The starting design is a nanobody, a single antibody domain of 120 residues, and it sits on its target mainly through its first two binding loops, CDR1 and CDR2, with help from one framework residue. The target is a copper amine oxidase N-terminal domain-containing protein from Paenibacillaceae. Every structure described here, and every gain, loss or tie in binding, is a computational estimate and not a laboratory measurement.

Target sequence: MKLDSTSAAVDEQAYTLEVAPFTLEGRTMVPIRFIGEALGAKVDWNAEARRVTLTKDDIKIELVIDQKDAYVNGALHVLDSPAVIREGITLVPVRFVSESMKMKVFFDDGEIVITDAKEQTGK
Starting nanobody sequence: EVQLVESGGGLVQAGGSLRLSCAASGFTISRRLMTWYRQAPGKEREWVAAIQGDGFTSYADSVKGRFTISRDNSKNTVYLQMNSLKPEDTAVYYCNVDSGYRRRSAEDYWGQGTQVTVSS

Structure prediction before any mutation:
């Protein structure tokens, strides 16, 4: 996926994002349901508590919309940029979420690439 | 002008079902956060269910498994399917839209409500 573009791909399958990736306070923000699908994580949203949860295997990430405190398996992590809702869609910091799920993230000329944690290939 | 019009309320026996509709005009629901609230007499307004622009849903614990929020973008309408109704579901049900980036007060984007009465 690429900054300011609604075009993305997961394993070469094309997707159209509802909101384009963008930068907030130095962090790249992406739609949570897209990143959940890309990582194979279950995504849940509690609108009353303003909380979103991603779960994969034994990893649980909890984010509160507009708050920088996040929890990975109950351990506190302080984010540079919180999860936000924009144009009716929840967006989350792509690096934090992906790396918490043991994936690698690469940024190159506005392009964002997420890959499995295996041999060092970069892209 | 933004308008939300709820319909589909009525009197139903416990265990029954109703389907509420919220018809929107003046904006397109496809990229908006749409929410159902309810208010029983003498009680504060209570959040019930919400749906994001991409179809992501959330439910209050009291209705989870019984109520389903959905939308039809071609009709610019949000629905609340209410099954296994209980007397405690009796309330006026309101539809709400979050103004998103251009903030106005939440009251500017509420419907008039539809009464749901569940008899024992």
């Amino acid at each position: 996926m690429k900054l300011d573009s609604t075009s993305a791909a997961v394993d070469e399958q094309a997707y159209t994002l509802e909101v384009a990736p963008f930068t907030l306070e130095g962090r790249t923000m992406v739609p949570i349901r897209f990143i959940g699908e890309a990582l194979g994580a279950k995504v849940d949203w509690n609108a009353e508590a303003r909380r979103v949860t991603l779960t994969k295997d034994d990893i649980k990430i909890e984010l509160v919309i507009d708050q920088k405190d996040a929890y990975v398996n109950g351990a506190l992590h302080v984010l540079d940029s919180p999860a936000v809702i924009r144009e009716g869609i929840t967006l989350v910091p792509v690096r934090f979420v992906s790396e918490s799920m043991k994936m690698k993230v690469f940024f190159d000329d506005g392009e964002i690439v997420i890959t499995d944690a295996k041999e060092q290939t970069g892209k | 002008e933004v308008q939300l019009v709820e319909s589909g309320g009525g009197l139903v026996q416990a265990g029954g079902s109703l389907r509420l509709s919220c018809a929107a005009s003046g904006f397109t629901i496809s990229r908006r956060l749409m929410t159902w609230y309810r208010q029983a007499p003498g009680k504060e307004r209570e959040w019930v269910a919400a749906i994001q622009g991409d179809g992501f849903t959330s439910y209050a614990d009291s209705v989870k498994g019984r109520f389903t929020i959905s939308r039809d973008n071609s009709k610019n309408t949000v629905y609340l399917q209410m099954n296994s109704l209980k007397p405690e579901d009796t309330a006026v049900y309101y539809c709400n839209v979050d103004s998103g980036y251009r903030r106005r007060s939440a009251e500017d984007y509420w419907g008039q409500g539809t009464q749901v009465t569940v008899s024992s």

Numbering runs sequentially along each chain. In the starting model, the nanobody's CDR2 lies over W45 of the target: A50, Q52, F56 and S58 all touch that tryptophan, and L33 of CDR1 joins them. F56 also reaches I32, R33, V43 and D44. Charge pairs flank this greasy center, with the nanobody's R31 facing the target's E87 and its D54 facing the target's R33. G53 pairs backbone to backbone with G88, and framework residue W47 rests on A47 and E48. Each design below changes one or two nanobody residues in the parent sequence, which is the best version so far.

The first design carries two CDR2 substitutions, A to L at position 50 and G to F at position 53. In the parent sequence A50 rests on the target's W45, while G53 has no side chain and offers only its backbone hydrogen bond to G88. As a variant of the parent sequence, the double substitution is predicted to be a much weaker binder of the target. The model gives no trustworthy placement for either new residue, so there are no contacts to explain the loss. Both changes add considerable bulk, which this close-fitting surface may not accommodate. The parent sequence stays as it was.

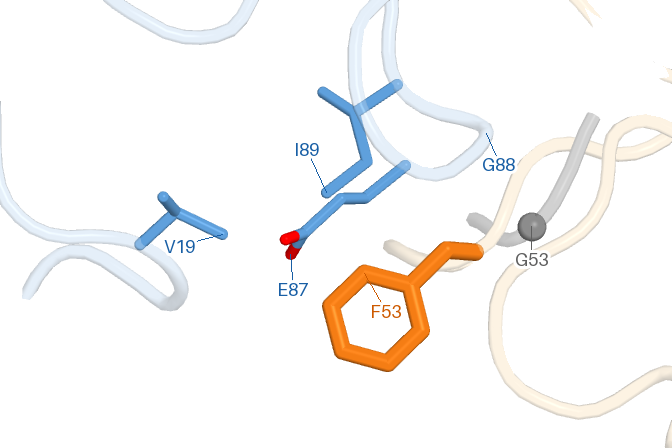
G to F at position 53, with the old side chain in gray, the new one in orange and the target's V19, E87, G88 and I89 in blue. The close-ups each come from a single predicted structure, whose polar contacts are dashed; the discussion ignores those that don't recur across predictions.

The next design combines L to N at position 33, in CDR1, with G to S at position 53, in CDR2. L33 lays a greasy side chain on the target's W45, and G53 again contributes its backbone bond to G88. The N33 and S53 form of the nanobody is predicted to grip the target far less tightly. Its pose is too uncertain to read contacts from. A likely contributor is the polar amide at position 33, a poor substitute for a hydrophobic side chain against tryptophan, but the two changes are not separated. The parent sequence is kept.

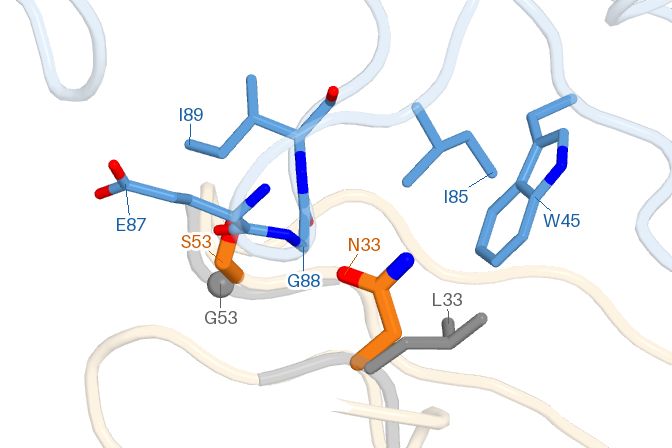
L to N at position 33 and G to S at position 53, laid onto the earlier design's pose, near the target's W45, I85, E87, G88 and I89.

Attention moves to CDR3 with Y to G at position 101. Y101 makes no steady contact with the target, despite its large aromatic ring. Y to G at position 101 is predicted to have practically no effect on binding. G101 comes only marginally near the target's D66. Removing a side chain that was not engaged plausibly costs little. The parent sequence is unchanged.

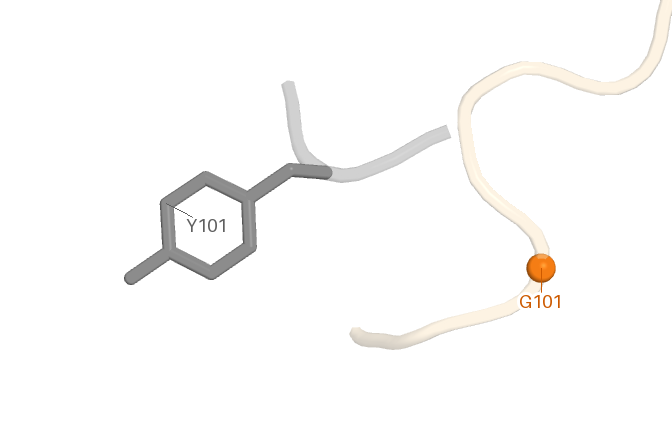
Y to G at position 101, with the old nanobody laid onto the new pose and no target residue close enough to be drawn.

Back in CDR2, this design makes a single substitution, G to A at position 53. G53 bonds backbone to backbone with the target's G88 and has no side chain to add. In the predictions, G to A at position 53 seems to enhance affinity. A53 keeps the backbone bond, and its methyl group now rests on G88 and I89. The likely benefit is a small hydrophobic contact gained at no cost to the existing bond. This design becomes the new parent sequence.

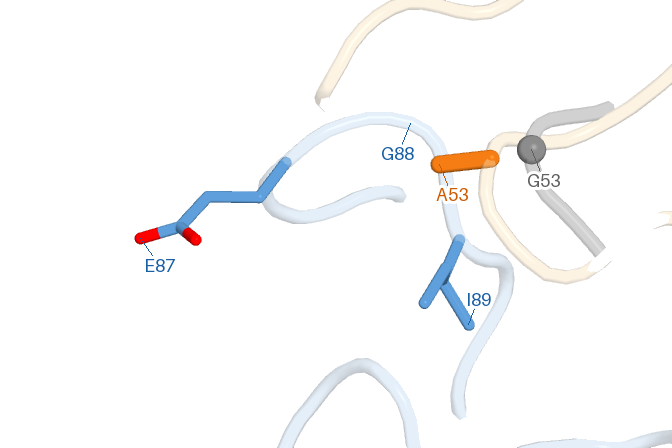
G to A at position 53, beside the target's E87, G88 and I89.

The next substitution is F to N at position 56, also in CDR2. F56 spreads its aromatic ring over the target's I32, R33, V43 and W45. Once F to N at position 56 is introduced, the modelled interaction between this nanobody and the target weakens. N56 still touches W45 but loses the other three residues. The smaller, polar asparagine probably cannot replace the broad hydrophobic cover of phenylalanine. The parent sequence still carries F56.

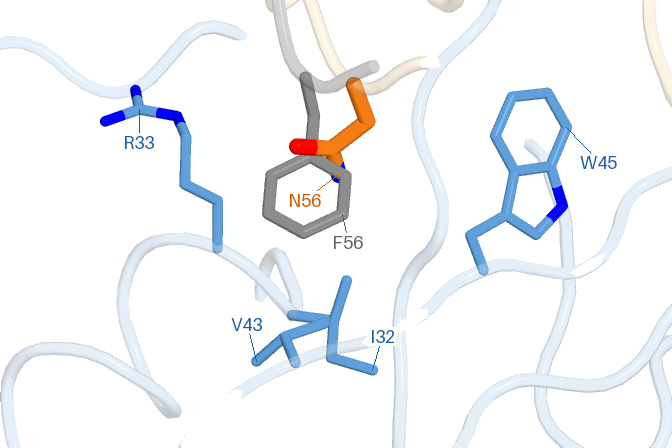
F to N at position 56, near the target's I32, R33, V43 and W45.

Two substitutions come together here: L to I at position 33, in CDR1, and Q to N at position 52, in CDR2. L33 touches only W45 of the target. Q52 touches W45 and I89, and its side chain hydrogen-bonds to T90, both to the backbone and to the side chain. Computed for L to I at position 33 with Q to N at position 52: tighter binding to the target. I33 now meets I85 and G88 as well as W45, whereas N52 keeps only W45. The wider hydrophobic contact at position 33 may outweigh what position 52 gives up, though the pair is never split. Both substitutions enter the new parent sequence.

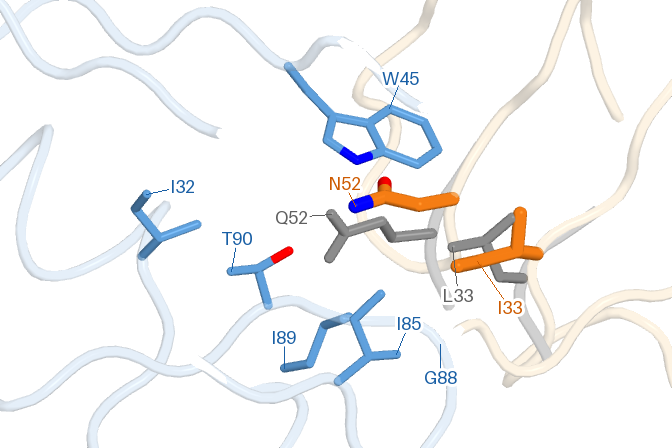
L to I at position 33 and Q to N at position 52, near the target's I32, W45, I85, G88, I89 and T90.

This design joins R to I at position 32, in CDR1, with S to D at position 58, at the far end of CDR2. R32 only grazes the target's E87 and G88. S58 is busier: its side chain hydrogen-bonds to the backbone of W45 and A47, and it rests against W45, N46 and A47. As a variant of the parent sequence, the I32 and D58 combination is predicted to be a much weaker binder of the target. D58 keeps only the bond to A47, I32 still grazes G88, and W47 of the nanobody loses its contact with A47. Aspartate's bulk and charge may suit this snug spot poorly, but the share due to I32 is unknown. The parent sequence stands.

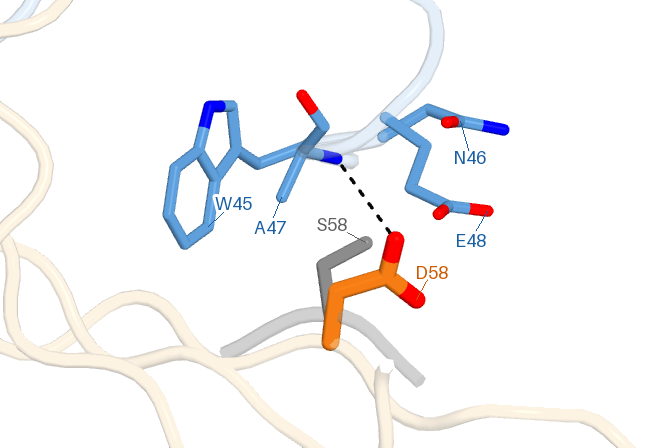
S to D at position 58, near the target's W45, N46, A47 and E48.

Next come D to Q at position 54, in CDR2, and G to L at position 100, in CDR3. D54 forms a salt bridge with the target's R33, bonds to it through its backbone, and touches I89. G100 makes a backbone hydrogen bond to R50. The Q54 and L100 form of the nanobody is predicted to grip the target less tightly. Q54 keeps the backbone bond and touches E18, R33 and I89, but the salt bridge is gone. L100 keeps its bond and adds contact with A47; Y101 gains I85, while W47 loses A47. Losing the charge pair is a plausible cause, since glutamine is neutral, although the two substitutions are not tested apart. The parent sequence remains.

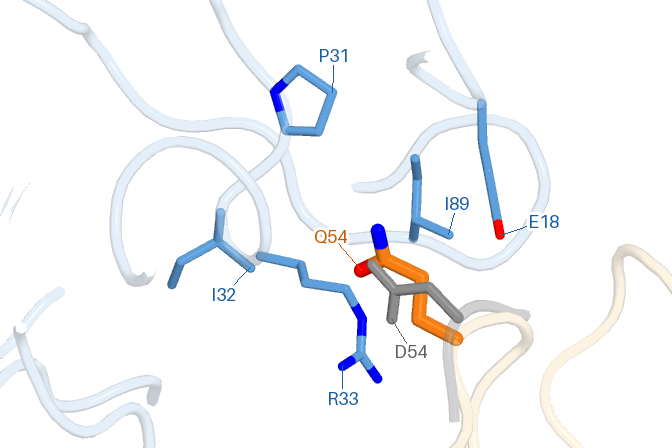
D to Q at position 54, near the target's E18, P31, I32, R33 and I89.

Y to G at position 101 now returns on the improved parent sequence. Here Y101, in CDR3, just grazes the target's R50. Y to G at position 101 is again predicted to have almost no effect on binding. G101 makes no steady contact, and W47 of the nanobody loses its touch on A47. The tyrosine had little contact to lose, which fits the result. The parent sequence does not change.

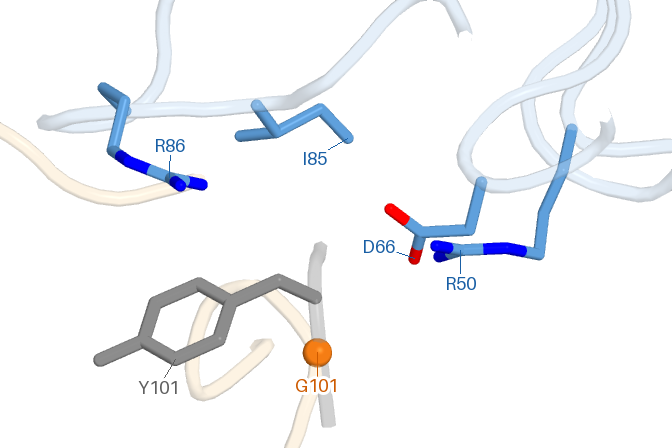
Y to G at position 101, near the target's R50, D66, I85 and R86.

This design pairs I to S at position 33, in CDR1, with I to V at position 51, in CDR2. I33 rests on the target's W45, I85 and G88, while I51 only grazes W45. In the predictions, I to S at position 33 with I to V at position 51 seems to diminish affinity severely. No reliable pose is available to show the new contacts. Serine is small and polar, so it likely forfeits the hydrophobic contact at position 33, though V51 could also play a part. I33 and I51 stay in the parent sequence.

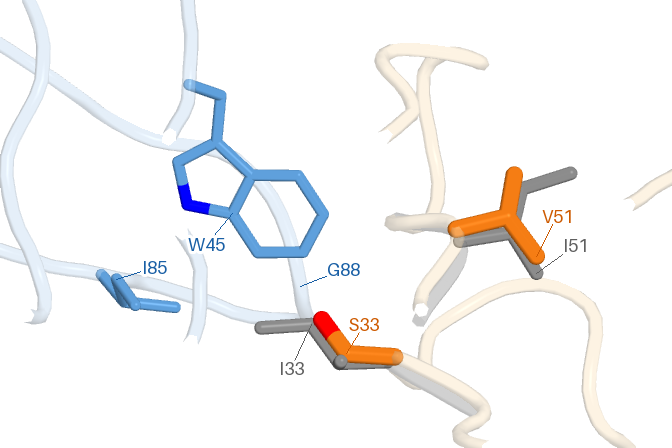
I to S at position 33 and I to V at position 51, near the target's W45, I85 and G88.

Both charged flanks change in the next design, with R to Y at position 31, in CDR1, and D to L at position 54, in CDR2. R31 forms a salt bridge with the target's E87, hydrogen-bonds to the backbone of E18, and pairs backbone to backbone with G88. D54 forms its salt bridge with R33 and touches I89. Once R to Y at position 31 and D to L at position 54 are introduced, the modelled interaction between this nanobody and the target weakens drastically. The new residues cannot be placed with confidence. Neither tyrosine nor leucine carries a charge to answer E87 or R33, a likely reason for the loss, but the two effects cannot be divided. The parent sequence keeps both charges.

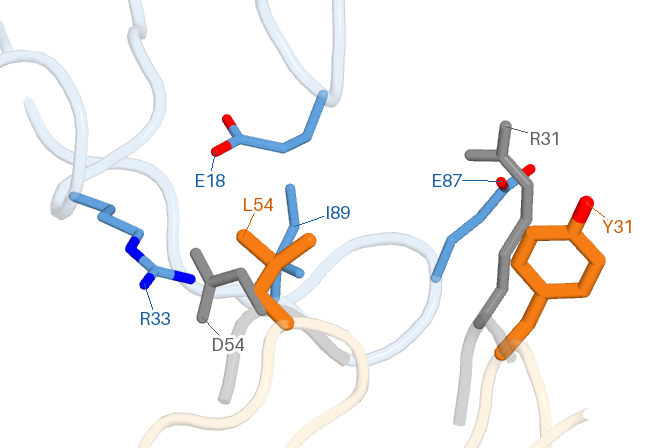
R to Y at position 31 and D to L at position 54, near the target's E18, R33, E87 and I89.

In CDR3, the substitution is S to G at position 105. S105 has no steady contact with the target. Computed for S to G at position 105: essentially unaltered binding to the target. G105 makes no steady contact either, so the interface offers no reason for a change. The parent sequence is retained.

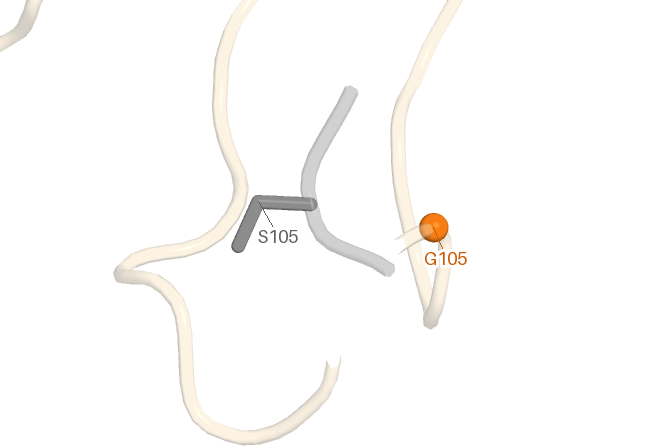
S to G at position 105, with the old nanobody laid onto the new pose and no target residue close enough to be drawn.

Position 50 in CDR2 is now tested alone, with A to G. A50 rests its methyl group on the target's W45. As a variant of the parent sequence, the G50 design is predicted to be a weaker binder of the target. G50 merely grazes W45. Even a methyl group seems to provide useful hydrophobic contact here, and glycine has none. A50 stays in the parent sequence.

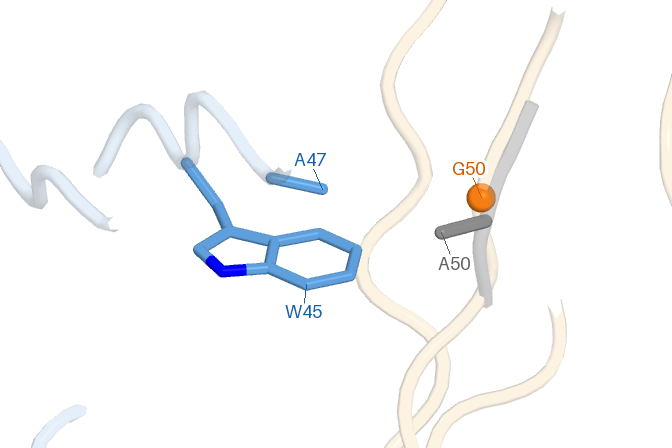
A to G at position 50, near the target's W45 and A47.

Farther along CDR2 comes T to P at position 57. T57 only grazes the target's W45. The P57 form of the nanobody is predicted to grip the target more tightly. P57 itself still only grazes W45, but N52 now touches I89 and hydrogen-bonds to both the backbone and the side chain of T90. S58 loses its contact with A47's side, keeping its hydrogen bonds. The gain may therefore come through N52, although the contacts do not show how proline brings it about. P57 joins the new parent sequence.

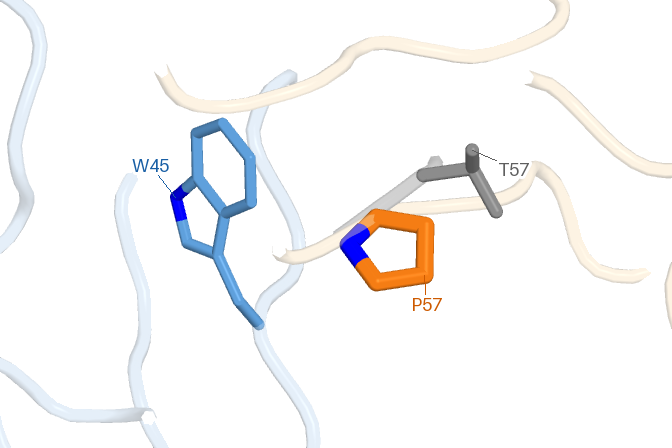
T to P at position 57, near the target's W45.

This design combines S to V at position 58, in CDR2, with Y to N at position 101, in CDR3. The side chain of S58 hydrogen-bonds to the backbone of the target's W45 and A47 and also touches W45. Y101 just grazes I85. S to V at position 58 with Y to N at position 101 is predicted to weaken binding greatly. No dependable pose shows what replaces the old contacts. Valine cannot hydrogen-bond through its side chain, so the loss of serine's bonds is a plausible factor, though N101 has no test of its own. The parent sequence is unaffected.

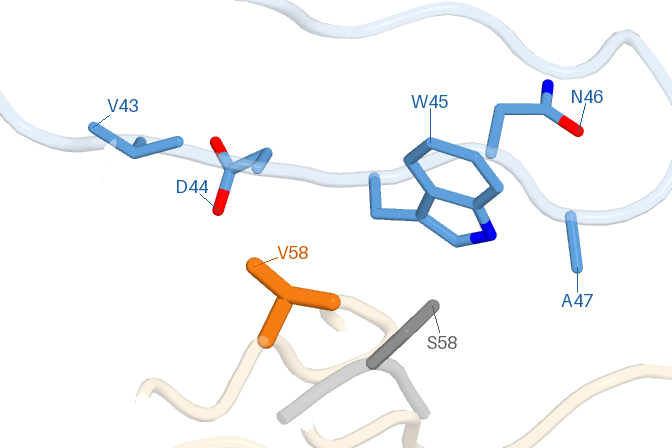
S to V at position 58, near the target's V43, D44, W45, N46 and A47.

Y to G at position 101 is tried on the current parent sequence, where Y101 of CDR3 grazes the target's I85. In the predictions, Y to G at position 101 seems to leave affinity nearly intact. G101 grazes R50 instead. One marginal contact replaces another, consistent with a position that carries little of the interface. The parent sequence is not altered.

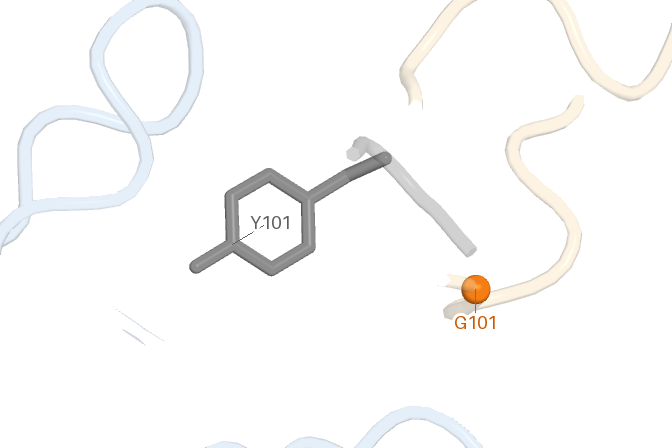
Y to G at position 101, with the old nanobody laid onto the new pose and no target residue close enough to be drawn.

The last design places a negative charge in CDR3, through S to D at position 99. S99 has no steady contact with the target. Once S to D at position 99 is introduced, the modelled interaction between this nanobody and the target persists essentially unaltered. D99 finds no steady contact either, so its charge probably has no close partner to help or offend. The parent sequence remains the one with P57.

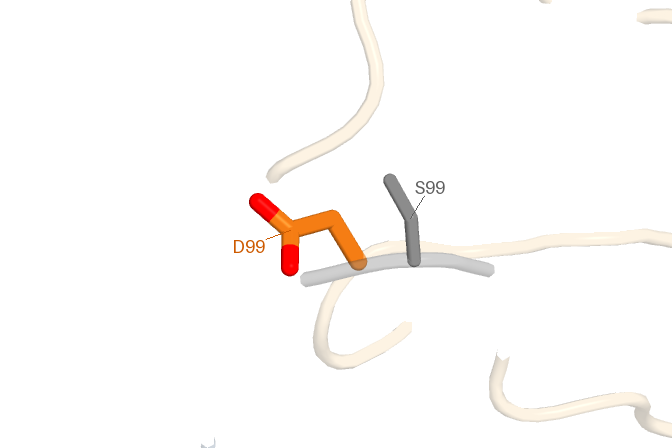
S to D at position 99, with no target residue close enough to be drawn.

The best design overall is therefore the starting nanobody with I33, N52, A53 and P57, and it is predicted to bind far better than the start.

Final nanobody sequence: EVQLVESGGGLVQAGGSLRLSCAASGFTISRRIMTWYRQAPGKEREWVAAINADGFPSYADSVKGRFTISRDNSKNTVYLQMNSLKPEDTAVYYCNVDSGYRRRSAEDYWGQGTQVTVSS

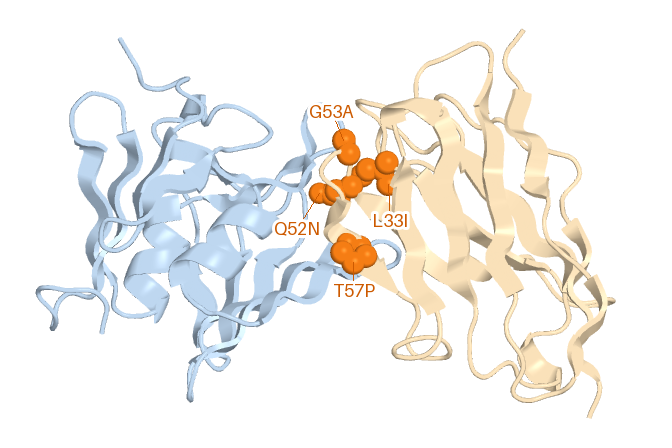
The whole final complex, with the target in pale blue, the nanobody in pale orange and the side chains that differ from the start as orange spheres.

What the predictions favor for this target is a hydrophobic center framed by matched charges. W45 is the middle of it. Position 33 favors a greasy side chain: isoleucine reaches W45, I85 and G88, while asparagine and serine both appear in much weaker designs, each alongside a second change. Position 56 favors a broad aromatic ring, and position 50 favors alanine, since glycine gives up contact and leucine, tested only with F53, fares badly.

At position 53, alanine adds contact with G88 and I89 while keeping the backbone bond. Phenylalanine and serine do poorly there, but only in combinations. Position 58 favors a small side chain that can hydrogen-bond to the backbone of W45 and A47; aspartate and valine are both in losing pairs. Asparagine at position 52 works in the final setting, where it reaches T90, and proline at 57 accompanies that gain.

At the edges, the predictions favor keeping R31 opposite E87 and D54 opposite R33, though neither charge is removed on its own. In CDR3, positions 99, 101 and 105 tolerate the single substitutions tried, so they offer freedom more than grip. The things to avoid are polar side chains facing W45, bulk where the fit is close, and the loss of charges that already have partners.